Biochemist: What is the target, and where does the binder sit on it?

Structural biologist: It is an OmpR/PhoB-type domain-containing protein from Mycobacteriaceae. The site is mostly one face of a helix, with nearby loops and a bit of strand. Every structure and binding change I describe is a computational prediction, not an experimental observation.

Biochemist: The target sequence is: MDRVYTSYMGIAVYAAGHRIEIEEDRVLVDGIVRPVSPAGLAALRVLAHRPGNVVDRETLLRALPGRGNNMHAVESAVLRLRAALGDSQIVATVIKRGYRLAVDREQGVA

The starting design, a 75-residue minibinder, is: MTEIERIALEASEQLYEEQKAKRAKGDYTRPEFGEAIAKYFKDNGYDTNDFSDEELEEVFDLFGEYIKELLKQLQ

A model of the two together, with the target as the first chain:
């Protein structure tokens, strides 16, 4: 969110038809606070750093607070994040590359 | 069979049936396993918070083995 000049921790991303607000300690989807875990929030912040860009599994693994340190740890965290957000399409898998937020092209270009 | 084994098996069977129907229509789009598991959990009312990290990892392991075997049957 390189055009947000009031708060870099309070960003909004549009993905899969939802407005997603990522705050320091909580996540809102379409104005509703979602029960995103600390691991889910860490993963989401990495994905939202450059919305739409593919983030590889190793980068996500390094961001997770836990010590389940195999590639299934990332897959499990993404599964939980998808459920917490209420729409599994918000986080897209890019086969053999990693994961991204499913932003539209205009948001992902910025 | 354990609950985890049943979940992994049922999720793989759901994806298998979807893939079979797609291939019958000429659609060979590659399946994504994590999304398939997420869909199965949602469709059946499972809360991922009721499972440990180890249990979810086991679901992914077993799912991979079951779907591999099932997809051989589409040849």
């Amino acid at each position: 969110m390189d055009r947000v000049y009031t708060s870099y921790m309070g960003i909004a991303v549009y993905a899969a038809g939802h407005r997603i607000e990522i705050e320091e300690d909580r996540v809102l989807v379409d104005g509703i606070v979602r029960p995103v875990s600390p691991a889910g929030l860490a993963a989401l912040r990495v994905l939202a750093h450059r919305p739409g860009n593919v983030v590889d599994r190793e980068t996500l693994l390094r961001a997770l607070p836990g010590r389940g340190n195999n590639m299934h740890a990332v897959e499990s965290a993404v599964l939980r994040l998808r459920a917490a957000l209420g729409d599994s399409q918000i986080v897209a898998t890019v086969i053999k590359r990693g994961y991204r937020l499913a932003v539209d092209r205009e948001q992902g270009v910025a | 069979m354990t609950e985890i084994e049943r979940i992994a098996l049922e999720a793989s069977e759901q994806l298998y049936e979807e893939q079979k129907a797609k291939r019958a229509k000429g659609d060979y789009t590659r399946p994504e396993f994590g999304e398939a598991i997420a869909k199965y959990f949602k469709d059946n009312g499972y809360d991922t918070n009721d499972f440990s990290d180890e249990e979810l990892e086991e679901v992914f392991d077993l799912f991979g083995e079951y779907i591999k075997e099932l997809l051989k049957q589409l040849q």

The first candidate is Phe60→Asn, in the binder's third helix, where the ring rests against target His72, Glu75 and Leu79. Does it confer improved recognition of the target?

Structural biologist: No, predicted recognition worsens. No reliable bound arrangement emerges, but a small polar amide probably cannot cover the surface that the ring does.

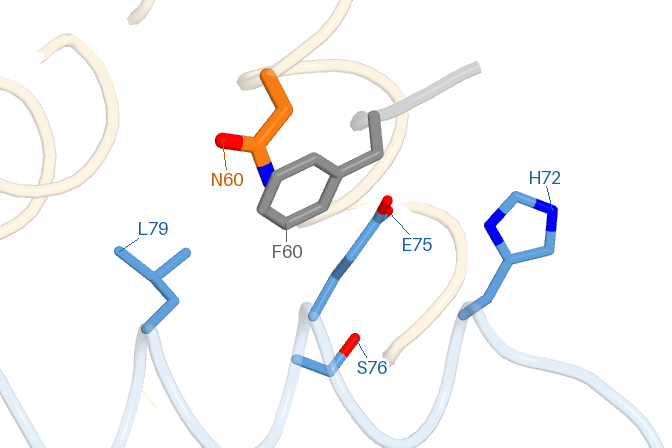
Binder Phe60→Asn beside target His72, Glu75, Ser76 and Leu79, with the old side chain gray, the new one orange and target residues blue. Throughout, dashed lines are the polar contacts of just the one model drawn; some don't hold up in repeat predictions, and the text doesn't count them.

Biochemist: Binder Glu32, in a loop, touches and hydrogen-bonds to target Thr93. How's binding affected by Glu32→Val?

Structural biologist: It isn't, really, in the prediction, so the start remains the running best. Valine loses the hydrogen bond but lies against target Thr93 and Ile95, while binder Glu57 gains a backbone hydrogen bond to target Ser76. These changes may cancel out.

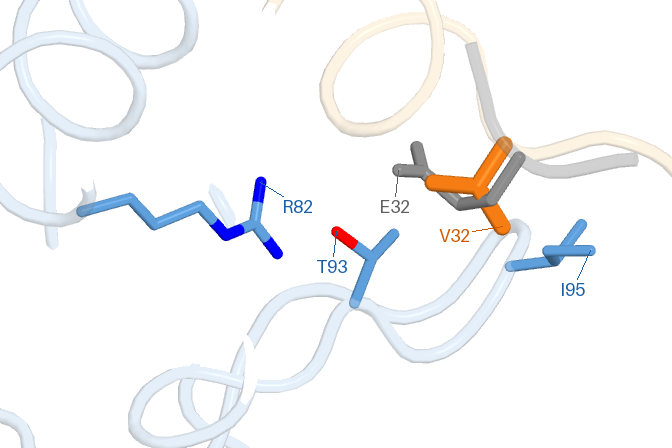
Binder Glu32→Val near target Arg82, Thr93 and Ile95.

Biochemist: Next, Glu32→Lys alters that Thr93 contact, and Asp53→Ser replaces a third-helix residue salt-bridged to target Arg80. Relative to the running best, would the pair be expected to raise or lower binding?

Structural biologist: Lower it, most likely, and by a lot. The binder can't be placed with confidence. Losing a salt bridge and putting positive charge near target Arg82 could both hurt, but I can't separate them.

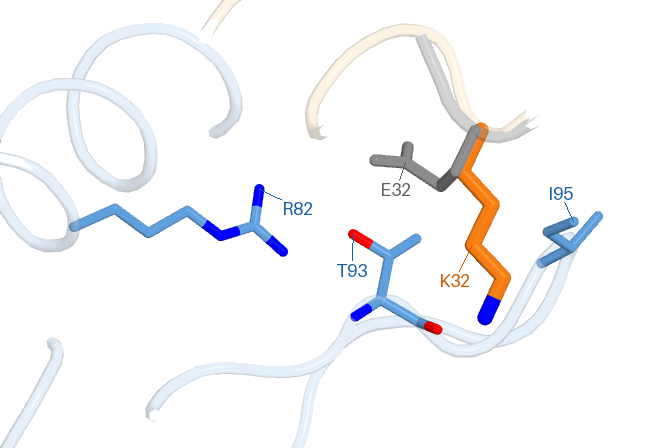
Binder Glu32→Lys, overlaid on the earlier design's pose, with target Arg82, Thr93 and Ile95.

Biochemist: Phe60→Tyr adds a hydroxyl to the binder ring that meets target His72, Glu75 and Leu79. Is it true, as my colleague thinks, that this candidate binds more poorly than the running best?

Structural biologist: Yes, the prediction agrees with your colleague. The new contacts are uncertain, but the patch may lack room or a hydrogen-bond partner for the hydroxyl.

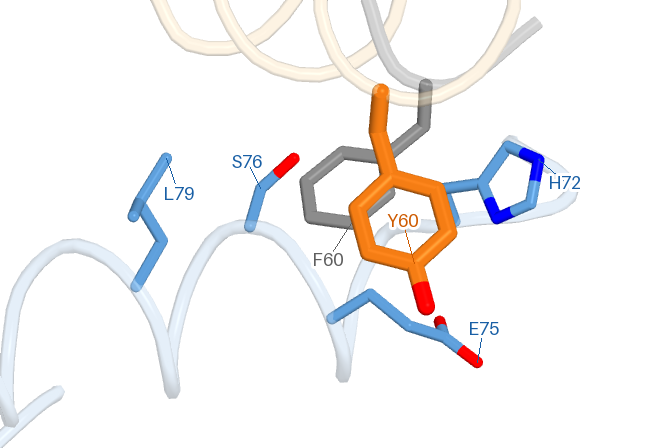
Binder Phe60→Tyr with target His72, Glu75, Ser76 and Leu79.

Biochemist: Ile37, in the binder's second helix, leans on target Leu79. Hypothetically, would Ile37→Lys make binding worse or better?

Structural biologist: Worse, as modelled, with no dependable complex. Leucine offers a nonpolar surface, which presumably suits isoleucine better than a charged side chain that prefers water.

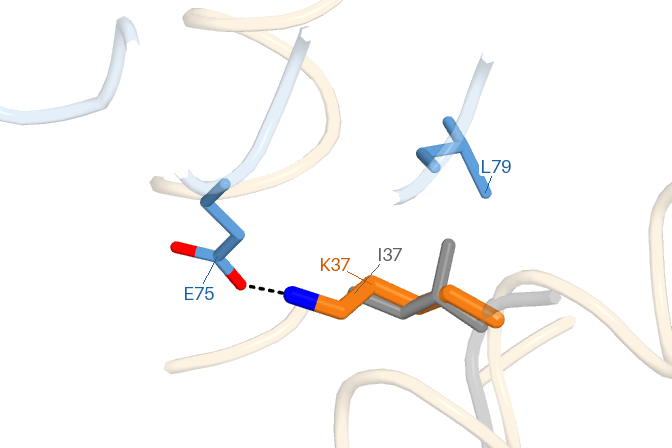
Binder Ile37→Lys beside target Glu75 and Leu79.

Biochemist: In the same binder helix, Glu35 forms a salt bridge with target Arg82. Does Glu35→Ala improve recognition?

Structural biologist: No, computed recognition worsens, and the binder's placement becomes unclear. Alanine has no charge to pair with the arginine, which is the likely cost.

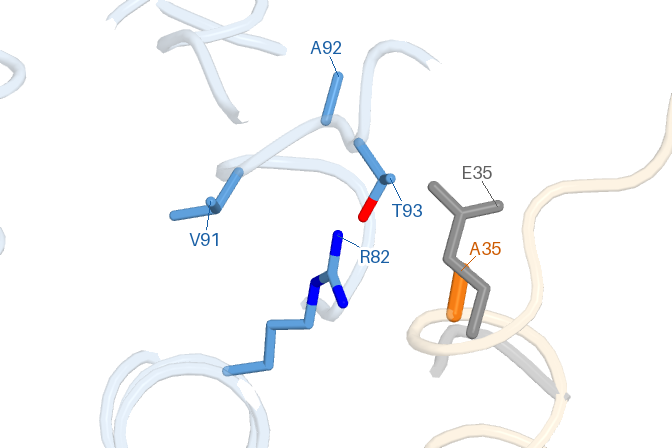
Binder Glu35→Ala with target Arg82, Val91, Ala92 and Thr93.

Biochemist: Binder loop residue Thr48 touches target Leu79 and makes a backbone hydrogen bond to Arg80. How's binding affected by Thr48→Trp?

Structural biologist: Very negatively, the prediction says. There is no trustworthy structure to inspect, but I suspect the bulky indole keeps this loop from approaching the target helix.

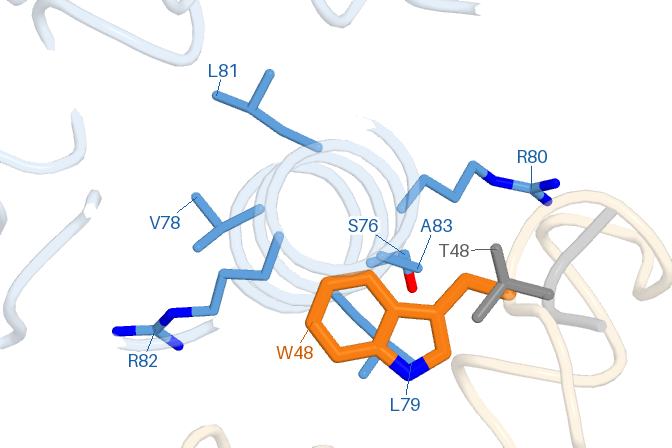
Binder Thr48→Trp, overlaid on the earlier design's pose, with target residues including Leu79, Arg80 and Ala83.

Biochemist: Back at the binder's contact with target Thr93, would Glu32→Gln be expected to raise or lower binding relative to the running best?

Structural biologist: Lower it, most likely, and no clear docking emerges. Lost charge alone can't be the reason, since valine is tolerated here. The contacts leave this unexplained.

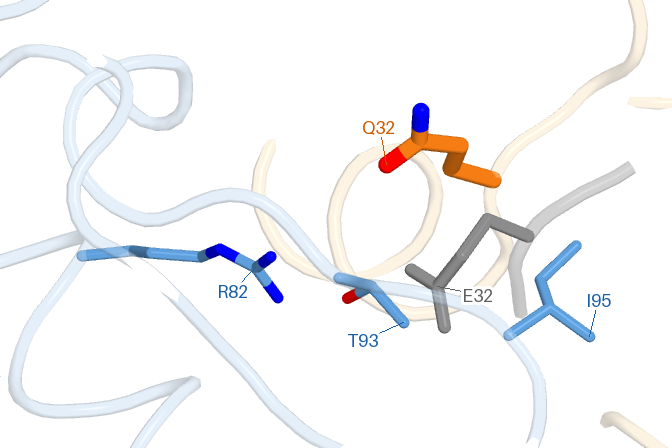
Binder Glu32→Gln near target Arg82, Thr93 and Ile95.

Biochemist: Ala38, in the binder's second helix, only grazes target Leu79. Is my colleague right that the Ala38→Gly candidate binds more poorly?

Structural biologist: No, it is predicted to bind more strongly, and it becomes the running best. Glycine also just brushes Leu79, so the contacts offer no clear explanation. Perhaps removing the methyl lets neighbouring residues settle better.

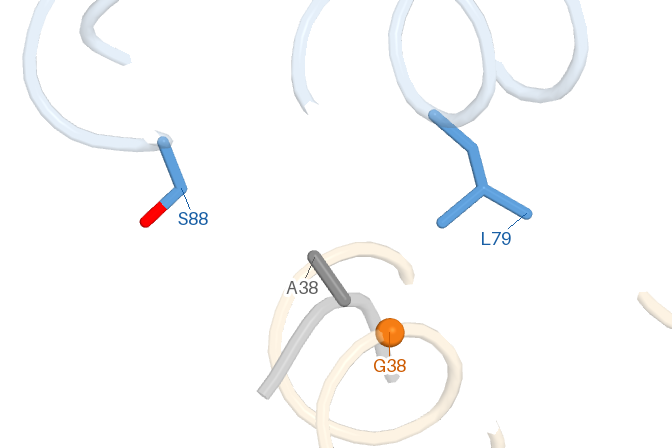
Binder Ala38→Gly with target Leu79 and Ser88.

Biochemist: With Gly38 carried forward, binder Phe60 contacts target His72, Glu75, Ser76 and Leu79. Hypothetically, would Phe60→Pro make binding worse or better?

Structural biologist: Far worse, by prediction, with no convincing bound arrangement. Proline removes the aromatic surface and lacks the backbone hydrogen-bond donor a helix uses, so it may also distort the third helix.

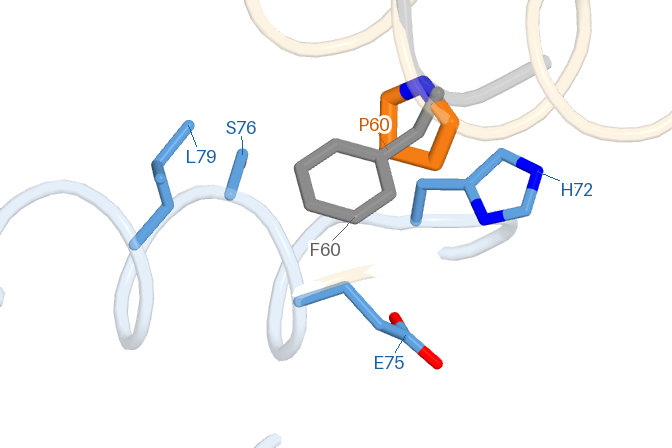
Binder Phe60→Pro, overlaid on the earlier design's pose, with target His72, Glu75, Ser76 and Leu79.

Biochemist: Binder Gly38 hardly reaches target Leu79. Does Gly38→Ile confer improved recognition?

Structural biologist: No, modelled recognition worsens, so glycine stays. Isoleucine does reach target Leu79, Arg82 and Ser88, but more contact need not mean a better fit. Since glycine beats both alanine and isoleucine, I infer that bulk here gets in the way.

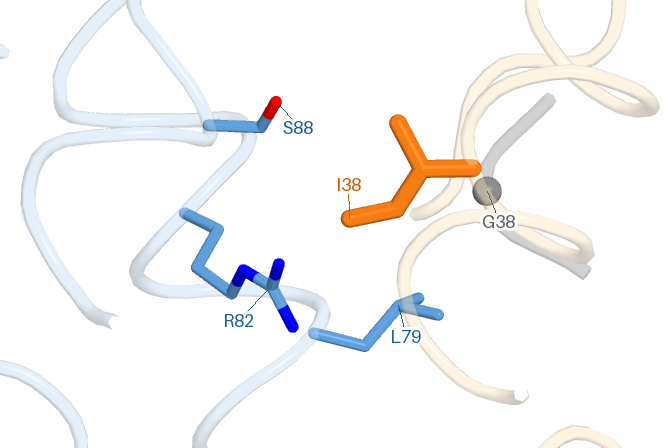
Binder Gly38→Ile with target Leu79, Arg82 and Ser88.

Biochemist: In the running best, binder Glu32 salt-bridges to target Arg82, hydrogen-bonds to Thr93 and touches Thr93 and Ile95. How's binding affected by Glu32→Ser?

Structural biologist: Predicted binding hardly moves, and the candidate isn't kept. Serine preserves both Thr93 interactions but gives up Arg82 and Ile95, and binder Phe60 loses touch with target Ser76. This particular salt bridge seems dispensable.

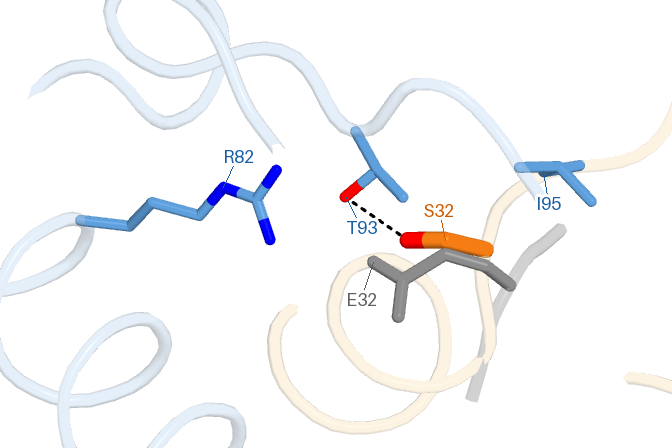
Binder Glu32→Ser near target Arg82, Thr93 and Ile95.

Biochemist: Leu56, in the binder's third helix, nestles against target Ser76 and Leu79. Would Leu56→Phe be expected to raise or lower binding?

Structural biologist: Lower it sharply, most likely. The complex is too uncertain to read contacts from. Both residues are hydrophobic, so shape is the probable issue: a broad, rigid ring may not fit where leucine does.

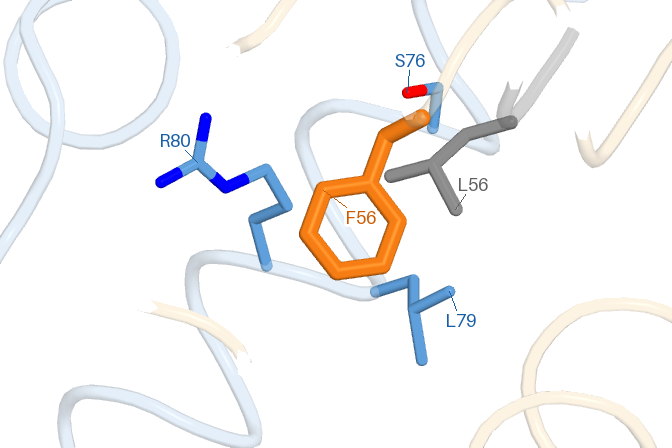
Binder Leu56→Phe beside target Ser76, Leu79 and Arg80.

Biochemist: Binder loop residue Phe51 makes a backbone hydrogen bond to target Arg80. Is it true, as my colleague thinks, that Phe51→Tyr weakens binding?

Structural biologist: No, computed binding is comparable, and the running best stands. The backbone bond persists, and binder Asp61 gains a hydrogen bond to target His72. The hydroxyl probably matters little because this position engages the target through its main chain.

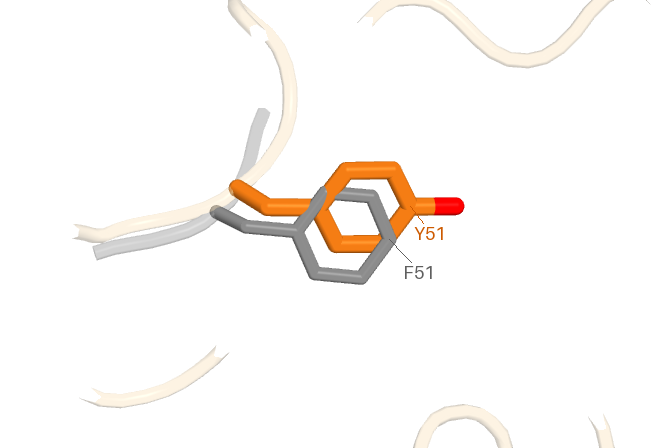
Binder Phe51→Tyr, with no target residue near enough to be drawn.

Biochemist: Asp53→Gln comes paired with Phe60→Leu, changing the binder's salt bridge to target Arg80 and its ring against His72, Glu75, Ser76 and Leu79. Hypothetically, would binding be worse or better?

Structural biologist: Much worse, as predicted, and the binder finds no well-defined position. Glutamine lacks the charge and leucine the flat face, so either or both could be responsible.

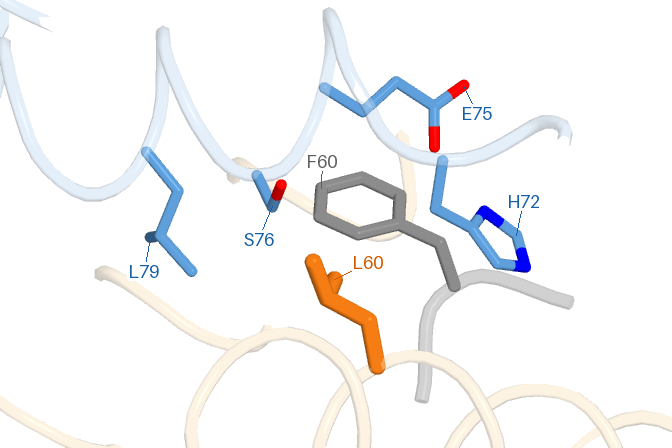
Binder Phe60→Leu with target His72, Glu75, Ser76 and Leu79.

Biochemist: Another candidate combines Glu32→Asn, at the contact with target Arg82, Thr93 and Ile95, with Phe60→His, at that same ring position. Does it improve recognition?

Structural biologist: No, predicted recognition worsens greatly, leaving no reliable contacts. A smaller, more polar ring faring badly would fit the other results at binder position 60, but the asparagine may contribute too.

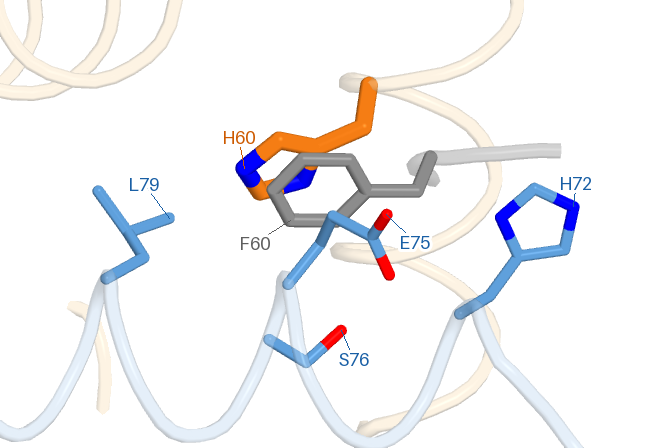
Binder Phe60→His with target His72, Glu75, Ser76 and Leu79.

Biochemist: Now Glu32→Ser, again facing target Arg82, Thr93 and Ile95, comes with Asp61→Ala, where the binder's third helix skims target His72. How's binding affected?

Structural biologist: Positively, in the prediction, and both replacements join Gly38 in the running best. Ser32 touches and hydrogen-bonds to Thr93, while Ala61 still only skims His72. Serine alone makes little difference, which points to Asp61→Ala, by itself or in combination. Alanine may stabilize the helix, though the contacts don't show why it helps.

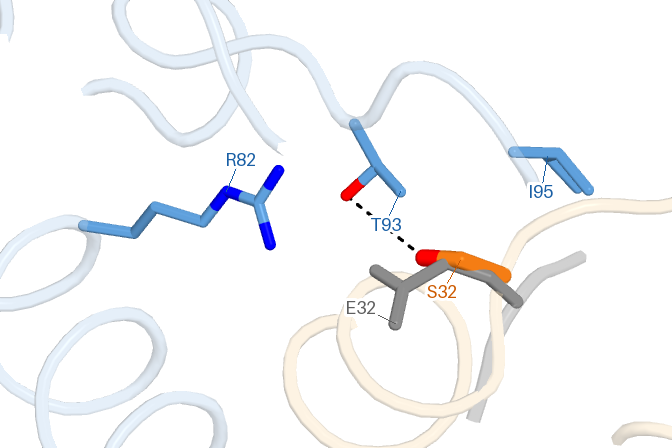
Binder Glu32→Ser beside target Arg82, Thr93 and Ile95.

Biochemist: Phe33, in the binder's second helix, has no consistent contact with the target. Relative to the running best, would Phe33→Asn be expected to raise or lower binding?

Structural biologist: Raise it, most likely, and it is kept. Asparagine makes no lasting contact either, so any effect is presumably indirect, perhaps through the shape of the start of that helix.

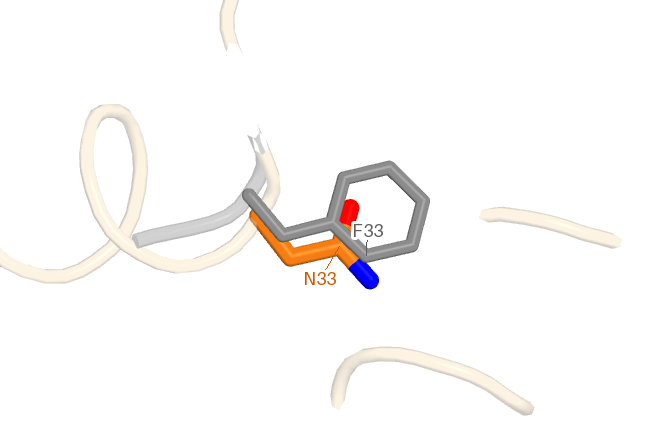
Binder Phe33→Asn, with no target residue close enough to appear.

Biochemist: Which design is best overall?

Structural biologist: The one carrying Glu32→Ser, Phe33→Asn, Ala38→Gly and Asp61→Ala. It is predicted to bind far better than the start, with a confidently modelled interface.

Its sequence is: MTEIERIALEASEQLYEEQKAKRAKGDYTRPSNGEAIGKYFKDNGYDTNDFSDEELEEVFALFGEYIKELLKQLQ

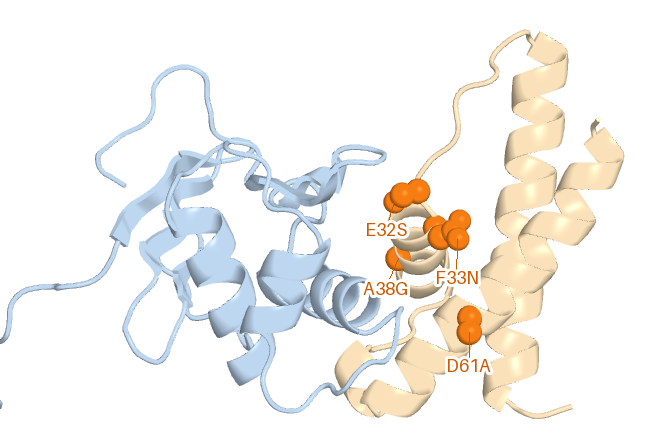
The whole final complex, with the target pale blue, the binder pale orange and side chains that differ from the start as orange spheres.

Biochemist: So what does this target want from a binder?

Structural biologist: The predictions favor a snug, largely nonpolar cluster around target Leu79: binder Ile37 and Leu56 as aliphatic side chains, a compact Thr48, and the plain aromatic ring of Phe60, which also covers target His72, Glu75 and Ser76.

Around that, they favor acids facing the target's arginines. In the best design, binder Asp53 pairs with target Arg67 and Arg80, and binder Glu57 with Arg67, though no candidate isolates either acid. Binder Glu35 is preferred to alanine, even though its starting salt bridge doesn't appear in the final interface. Binder residues 48, 51 and 52 hold target Arg80 through backbone hydrogen bonds.

At the binder's margins, the predictions favor glycine at 38, asparagine at 33, and alanine at 61 alongside serine at 32. They argue against extra bulk at 38, 48 or 56, lysine at 37, glutamine at 32, and giving up phenylalanine at 60, even for tyrosine.